# Editing an antibody Fv against a Streptomyces protein

The target is a pyridoxamine 5'-phosphate oxidase family protein from Streptomyces.

Target sequence (residues cited without a prefix): MSTPPASLRMVEVSGAEALWLLEGSSLGRLVYTQRDLTVVRPGRHTWEFGRLVVRTPAPAAAVPATVTYHVDEIRVVGGTGWTVTVSGPVDVITDPDEAAHYQRTLAGWTHGPHDTLLRLHPKTVSGFRLARAEA

Starting Fv (heavy chain H: and light chain L:, each numbered sequentially): VH: QVQLQQPGAELVKPGASVKLSCKASGYTSTFGYLNWVKQRPGQGLEWIGNIETYNGNTHYNEKFKNKATLTVDTSSSTAYMQLSSLTSDDSAVYYCANSTASTSYWGQGTLVTVSA VL: DIVMTQAAPSVPVTPGESVSISCRSSKSLLLADDSYALYWFLQRPGQSPQLLIYRASKRASGVPDRFSGSGSGTAFTLRISRVEAEDVGVYYCLQPFEDRSTFGAGTKLELK

Folding the sequences together gives this model.
Amino acid sequence: MSTPPASLRMVEVSGAEALWLLEGSSLGRLVYTQRDLTVVRPGRHTWEFGRLVVRTPAPAAAVPATVTYHVDEIRVVGGTGWTVTVSGPVDVITDPDEAAHYQRTLAGWTHGPHDTLLRLHPKTVSGFRLARAEA
Amino acid sequence: QVQLQQPGAELVKPGASVKLSCKASGYTSTFGYLNWVKQRPGQGLEWIGNIETYNGNTHYNEKFKNKATLTVDTSSSTAYMQLSSLTSDDSAVYYCANSTASTSYWGQGTLVTVSA
Amino acid sequence: DIVMTQAAPSVPVTPGESVSISCRSSKSLLLADDSYALYWFLQRPGQSPQLLIYRASKRASGVPDRFSGSGSGTAFTLRISRVEAEDVGVYYCLQPFEDRSTFGAGTKLELK
């Protein structure tokens, strides 16, 4: 009675590949501290003009000057995939024409009390590939 | 929307240095990677290096490590490449390019001529 | 560093023909999402390079659908169907991932 576990390797990817993986996905988690507590909110994101734009139900007034954004795609079976974490300064998109553009291109949170557009400028980037060990 | 402006030409003497500029409009210096590329007349494209504009990290092709120095001035949204100890082999067009995984914006290139 | 090889320095073509341009890398360009870090550029005479294909197979915005990319691992192909006069120029492959980039030597598409 033994099933040798499938070995998974965590292989760090470069910052460029991490941003690439983030660009190729659309759904993540905004993570920040509010009143000494960790808050996690869903986000939908896109890369445009080298910036990360996040649409989130987080209240704009609660978002601090620096946030973390996390994205992964991990297969439930086998556990392979990747994870990316990005941290950096953010500002709230308030220009009406710019806001309208992203509201057309990102699925929104039409039934929540908040619908916030953030522009995140990556300062730190980390990512990992979760791969099976070679046979 | 993103435009990269480079001077059209620079005439320099052998042994001197030159500092080439790449000014962005519609682009912030806290964005991604800015690349520099060399093209000698009638020749192919050769990657020199890049700079991560938001944290200052640089990466160089080993061939250019002692030739080129990459910097960025965030207040003017301008990137620079300094070429040192110029020889006739450095006569080329030099491009800057701002790229993501799915987009690529190129300057028009600066023709550097090294003449005795 | 990753070496990018384009074996054909030029390809003559008659307008309306289809052509393929090959590129090989010295190591796999596979990324963590199972895509490939392989880009194709066109440089027309007197112009800056223009991105055609990213992730080996995705067309950049505004690129006609007669351009397509394929391949995996270390071997990649750009296909141009129904070549037009405006397609003349030099085609470069590029691996731009990690902290270093490498161009292929280029393949010139020339009208017969």

All structures here are computer models, and every effect on binding is predicted from them rather than measured.

## 1. H:Y33K, L:D33F, L:Y39H

What is the predicted effect of these edits on binding?

Negative, and strongly so. The starting design remains the incumbent, the best so far. In it, H:Y33 lies against A16 and L19 and hydrogen-bonds to the A16 backbone, L:D33 touches L21, and L:Y39 rests on W20. The mutant cannot be placed reliably on the target, so its contacts are unknown and no single edit can be blamed.

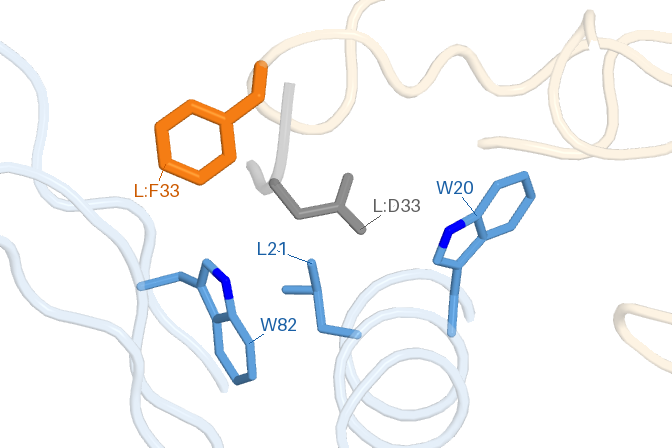
L:D33F, overlaid on the earlier pose near W20, L21 and W82, with the old side chain gray, the new one orange and target residues blue. The close-ups each come from a single predicted structure, whose polar contacts are dashed; the text goes by what most predictions agree on, which may be fewer bonds.

## 2. L:Y36Q

In your opinion, does L:Y36Q push predicted affinity up or down?

Neither direction, it seems, and the incumbent stays. The tyrosine only grazes W20, and glutamine finds no lasting partner, which suggests a peripheral position. H:Y54 also loses P122, at no evident cost.

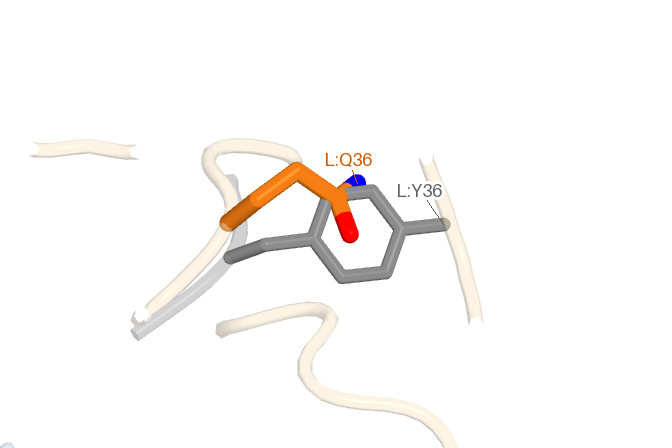
L:Y36Q, with no target residue close enough to draw.

## 3. H:Y54W, L:P96I

Claim: this mutant and the incumbent are predicted to bind about equally. True or false?

False; the mutant is predicted to bind better and becomes the incumbent. H:Y54 touches P122 and K123, whereas tryptophan covers L19, P122 and V125, an entirely nonpolar set. L:P96 has no stable contact, but isoleucine reaches W20. Either edit, or both, may help by burying hydrophobic surface.

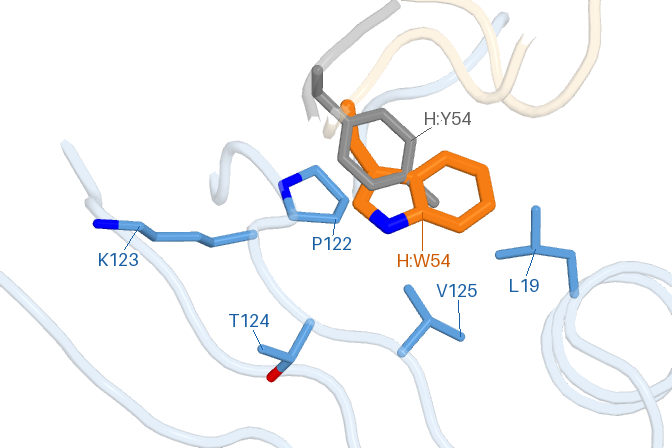
H:Y54W beside target residues L19, P122, K123 and V125.

## 4. H:T28D, H:Y33I, L:F97L

Good or bad for modelled binding: these three edits?

Good, and all three carry forward. H:I33 gives up the tyrosine's hydrogen bond but still sits against A16 and L19, so nonpolar contact seems enough on this stretch of helix. H:D28 brings a negative charge to the fringe of R51 and R119, while L:L97 only brushes S14 and E17. The credit cannot be divided among them.

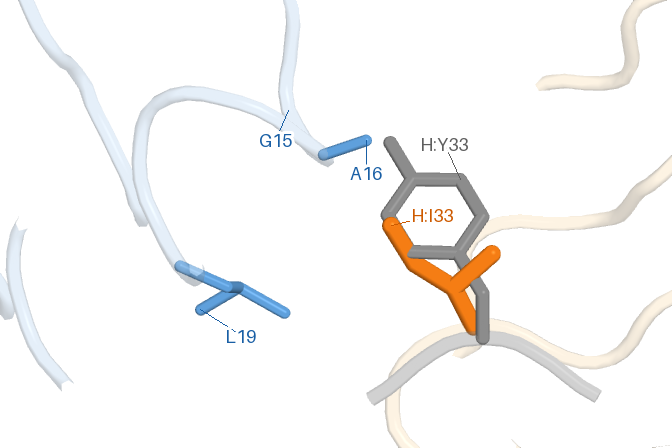
H:Y33I beside target residues G15, A16 and L19.

## 5. L:L31T, L:R55Y

If these edits were made, would you expect a stronger or weaker binder?

Weaker, by prediction, so the incumbent holds. L:L31 spans E17 and W20, but threonine reaches only E17. L:Y55 still leans on W20 yet lacks the arginine's hydrogen bond to that residue's backbone. A looser hold on W20 plausibly outweighs new contacts at S14.

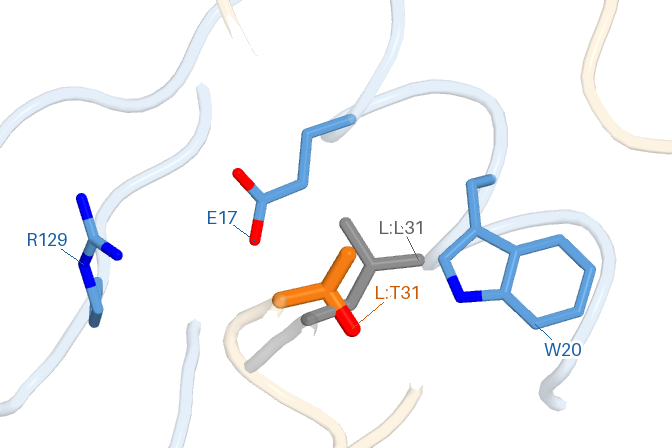
L:L31T beside target residues E17, W20 and R129.

## 6. H:E52V, H:S102Y, L:D99E

What is the computed effect of this trio on binding?

Negative, and the edits are dropped. H:S102 hydrogen-bonds to E23 through both backbone and side chain. Tyrosine instead lies against E23 and bonds to its backbone, and H:T100 loses its own bond to E23. Disturbing this polar cluster may cost more than L:E99 gains at S14 and G15. H:V52 loses only a faint contact with G15.

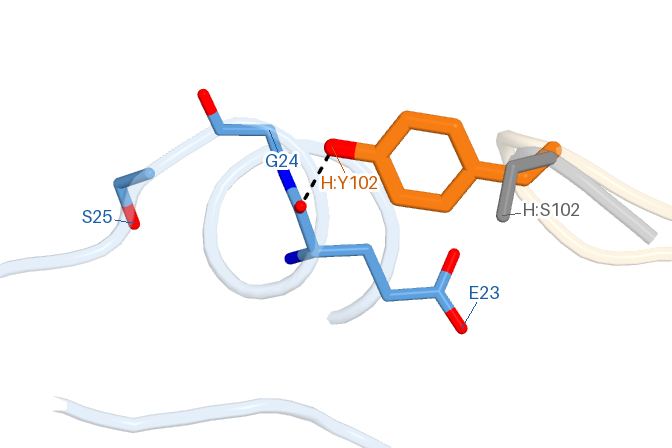
H:S102Y beside target residues E23, G24 and S25.

## 7. H:S99F, L:L31S

Would you say these edits move predicted affinity up or down?

Up, making this mutant the incumbent. L:S31 trades leucine's packing against E17 and W20 for a hydrogen bond to E17, a natural partner for a hydroxyl. Meanwhile L:A37 meets W20, and the L:L97 backbone bonds to S14. Neither residue at H:99 holds a target contact, so any contribution from it is probably indirect.

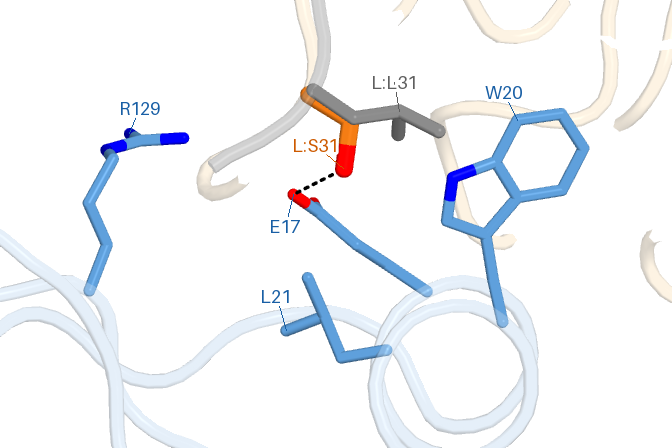
L:L31S beside target residues E17, W20, L21 and R129.

## 8. H:N98Y

True or false: the H:N98Y mutant and the incumbent bind about equally in the model?

False; the mutant is predicted to bind better and takes over. Neither side chain steadily touches the target, so direct contacts do not explain this. Elsewhere, H:Y27 and H:D28 gain G50, and H:D28 forms a backbone-to-backbone hydrogen bond with F49, while H:W54 leaves K123. The tyrosine may help position CDR-H1 against the target's loop.

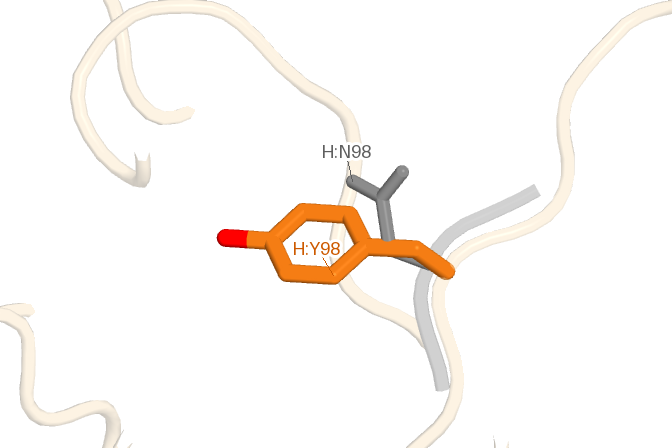
H:N98Y, with no target residue close enough to draw.

## 9. L:E98L

Is L:E98L good or bad for predicted binding?

Bad; the incumbent stands. Glutamate skims S14, and leucine skims S14 and A16, so local contacts explain little. The losses appear on the other chain, where H:D28 loses a salt bridge to R119 and H:F31 parts from L52.

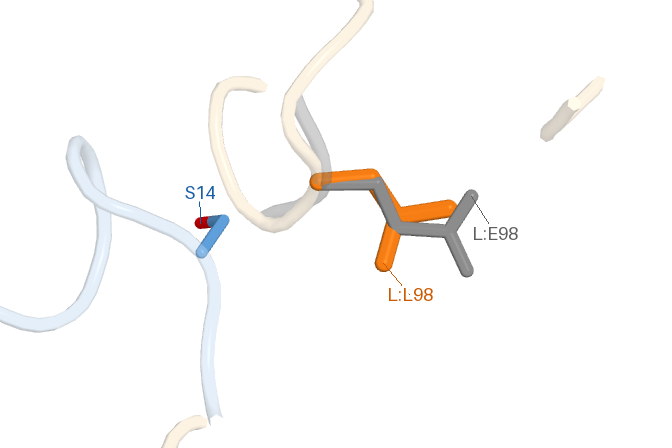
L:E98L beside target residue S14.

## 10. L:D33S, L:D34I, L:I96V

With these edits, would you call the modelled binder stronger or weaker?

Much weaker in the model, and none is kept. L:S33 retains only a trace of the aspartate's contact with L21, L:I34 cannot replace the salt bridge to R75, and the shorter L:V96 no longer holds W20. H:D28 also trades F49 and G50 for R51. Any of these changes could contribute.

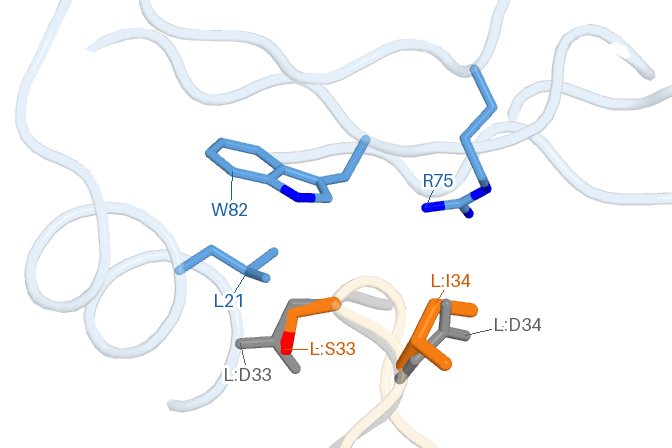
L:D33S and L:D34I beside target residues L21, R75 and W82.

## 11. H:N55R, L:D33Q

What effect on binding is predicted for this pair?

Negative, by a wide margin, so the incumbent stays. L:Q33 keeps the aspartate's contact with L21, bonds to its backbone and adds G24 and W82. H:55 is marginal before and after. These local contacts do not explain the drop, which may instead reflect H:D28 losing its bonds to F49 and R119, or the shift toward positive charge.

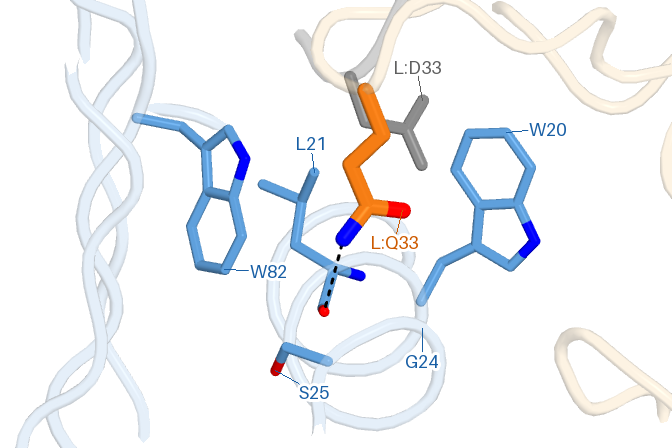
L:D33Q beside target residues W20, L21, G24 and W82.

## 12. L:S31R

What is your view: does L:S31R send computed affinity up or down?

Down, and serine stays. Arginine replaces the hydrogen bond to E17 with a salt bridge and lies against E17 and W20, which looks attractive. But H:D28 loses R119, and H:F31 loses L22 and L52. Fitting the long side chain may shift the Fv at the heavy chain's expense.

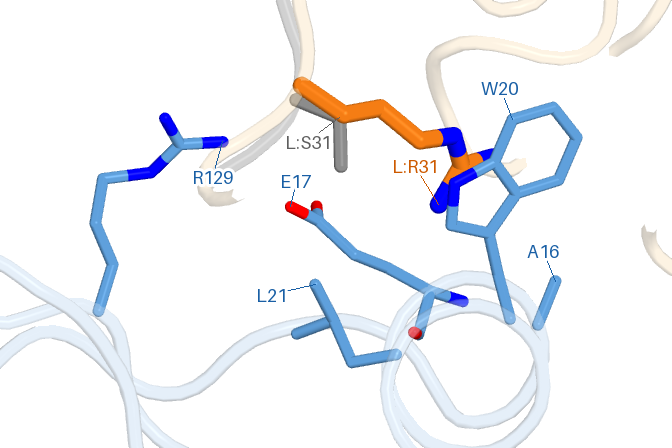
L:S31R beside target residues E17, W20 and R129.

## 13. H:D28G, H:A101F

Claim: these edits leave predicted binding about equal to the incumbent's. True or false?

False; the mutant is predicted to bind far worse and is discarded. H:G28 loses the aspartate's contacts with F49, G50 and R119, and neighboring H:Y27 and H:F31 lose contacts too. H:F101 keeps alanine's hold on W20 and E23 and adds G24. A loosened CDR-H1 is a likely cause, though crowding by phenylalanine cannot be excluded.

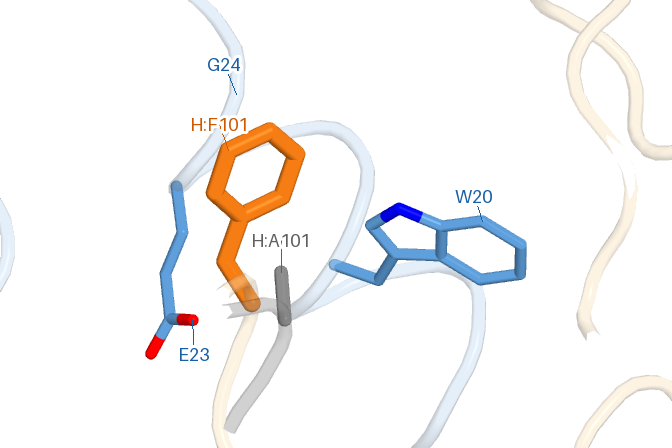
H:A101F beside target residues W20, E23 and G24.

## 14. L:S31D, L:L97I

Good or bad for computed binding: this pair of edits?

Very bad, and the incumbent remains. Beforehand, L:S31 bonds to E17 and the L:L97 backbone to S14. The mutant has no trustworthy bound structure to compare. Repulsion between the new aspartate and E17 is a reasonable guess, but that edit is not tested alone.

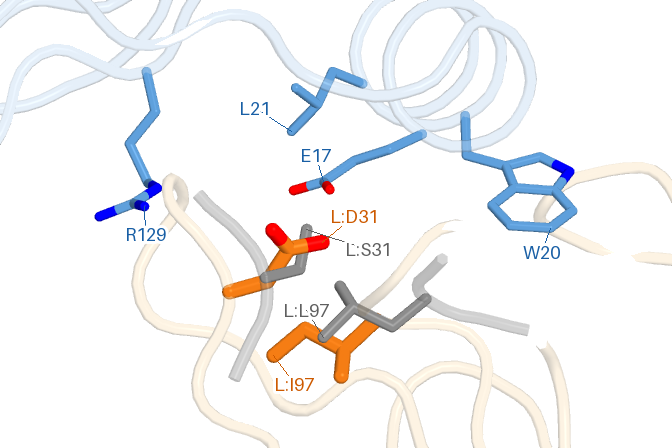
L:S31D and L:L97I with target residues E17, W20, L21 and R129.

## 15. H:T100E, L:L30I

Should these edits give a stronger or weaker binder in the model?

Weaker, by prediction, so neither carries forward. H:T100 hydrogen-bonds to E23, whereas glutamate puts a like charge beside it, though both touch W47. H:D28 also swaps R119 for H121. Since L:I30 preserves the backbone bond to R129, repulsion at E23 seems the likelier cause.

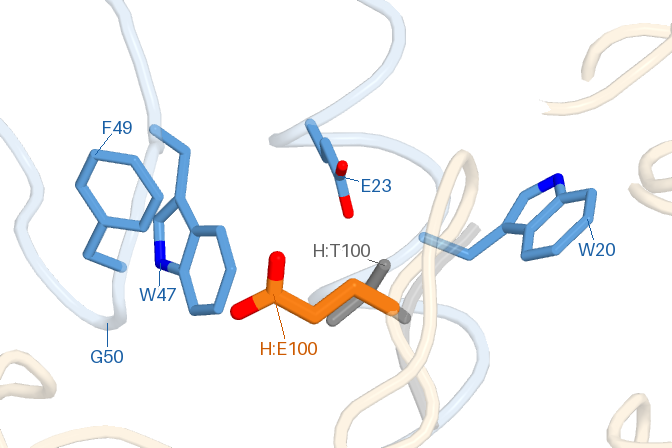
H:T100E beside target residues E23, W47 and F49.

## 16. H:S102R, H:Y105F, L:L97I

What verdict describes the predicted effect of these edits on binding?

Negative; the incumbent is unchanged. H:R102 hardly reaches E23 despite its opposite charge, and the hydrogen bonds from H:S102 and H:T100 both vanish, as does the H:D28 bridge to R119. H:F105 keeps F49, while L:I97 keeps S14 and adds E17. As in mutant 6, a bulky residue at H:102 appears to upset the bonding around E23.

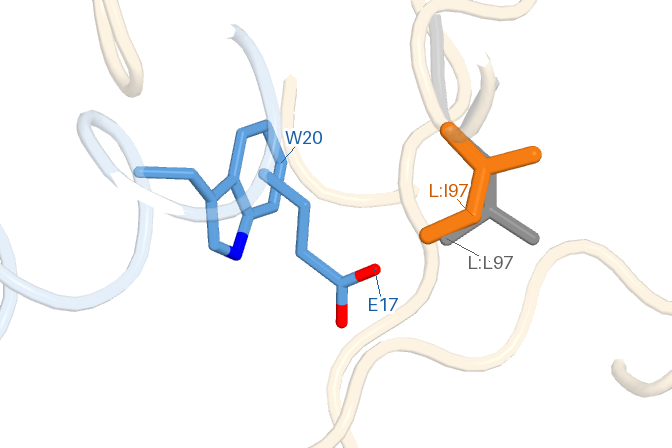
L:L97I beside target residues E17 and W20.

## 17. L:A37T

Do you think L:A37T pushes modelled affinity up or down?

Down, so alanine stays. Both residues rest on W20. Although some contacts form elsewhere, H:Y27 and H:D28 leave G50 and the backbone bond to F49 breaks. The larger, branched threonine may nudge the Fv out of its earlier fit.

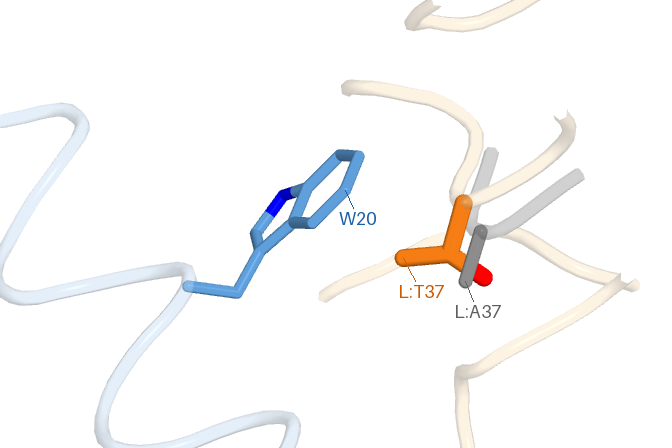
L:A37T beside target residue W20.

## The resulting design and its lessons

Mutant 8 is the overall best and is predicted to bind far better than the start. It carries H:T28D, H:Y33I, H:Y54W, H:N98Y, H:S99F, L:L31S, L:P96I and L:F97L.

Final sequence: VH: QVQLQQPGAELVKPGASVKLSCKASGYDSTFGILNWVKQRPGQGLEWIGNIETWNGNTHYNEKFKNKATLTVDTSSSTAYMQLSSLTSDDSAVYYCAYFTASTSYWGQGTLVTVSA VL: DIVMTQAAPSVPVTPGESVSISCRSSKSLLSADDSYALYWFLQRPGQSPQLLIYRASKRASGVPDRFSGSGSGTAFTLRISRVEAEDVGVYYCLQILEDRSTFGAGTKLELK

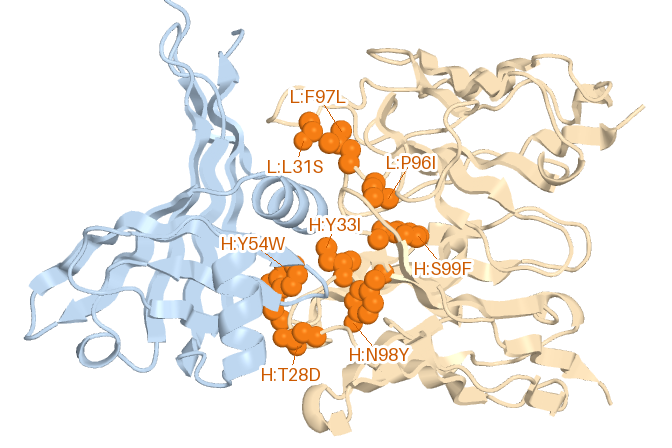
The final complex, with the target pale blue, the binder pale orange and side chains that differ from the start as orange spheres.

The predictions favor nonpolar cover for the helix running from G15 to G24. H:F31, H:I33 and H:W54 gather around L19, while L:Y39, L:I96 and the small L:A37 and H:A101 surround W20. The helix's acids appear best met by short hydroxyl side chains: L:S31 for E17, and H:T100 and H:S102 for E23.

Beyond the helix, the favored design pairs aspartates with arginines, H:D28 with R119 and L:D34 with R75, and holds CDR-H1 against F49 and G50. Tyrosine at H:98 helps, apparently indirectly.

The predictions argue against acids facing E17 or E23, bulk at H:102, arginine at L:31, threonine at L:37 and leucine at L:98. Every mutant that replaces L:D33 fares far worse, though always with other edits present. Above all, they favor preserving the whole interface, since a richer contact at one site often comes with losses at another.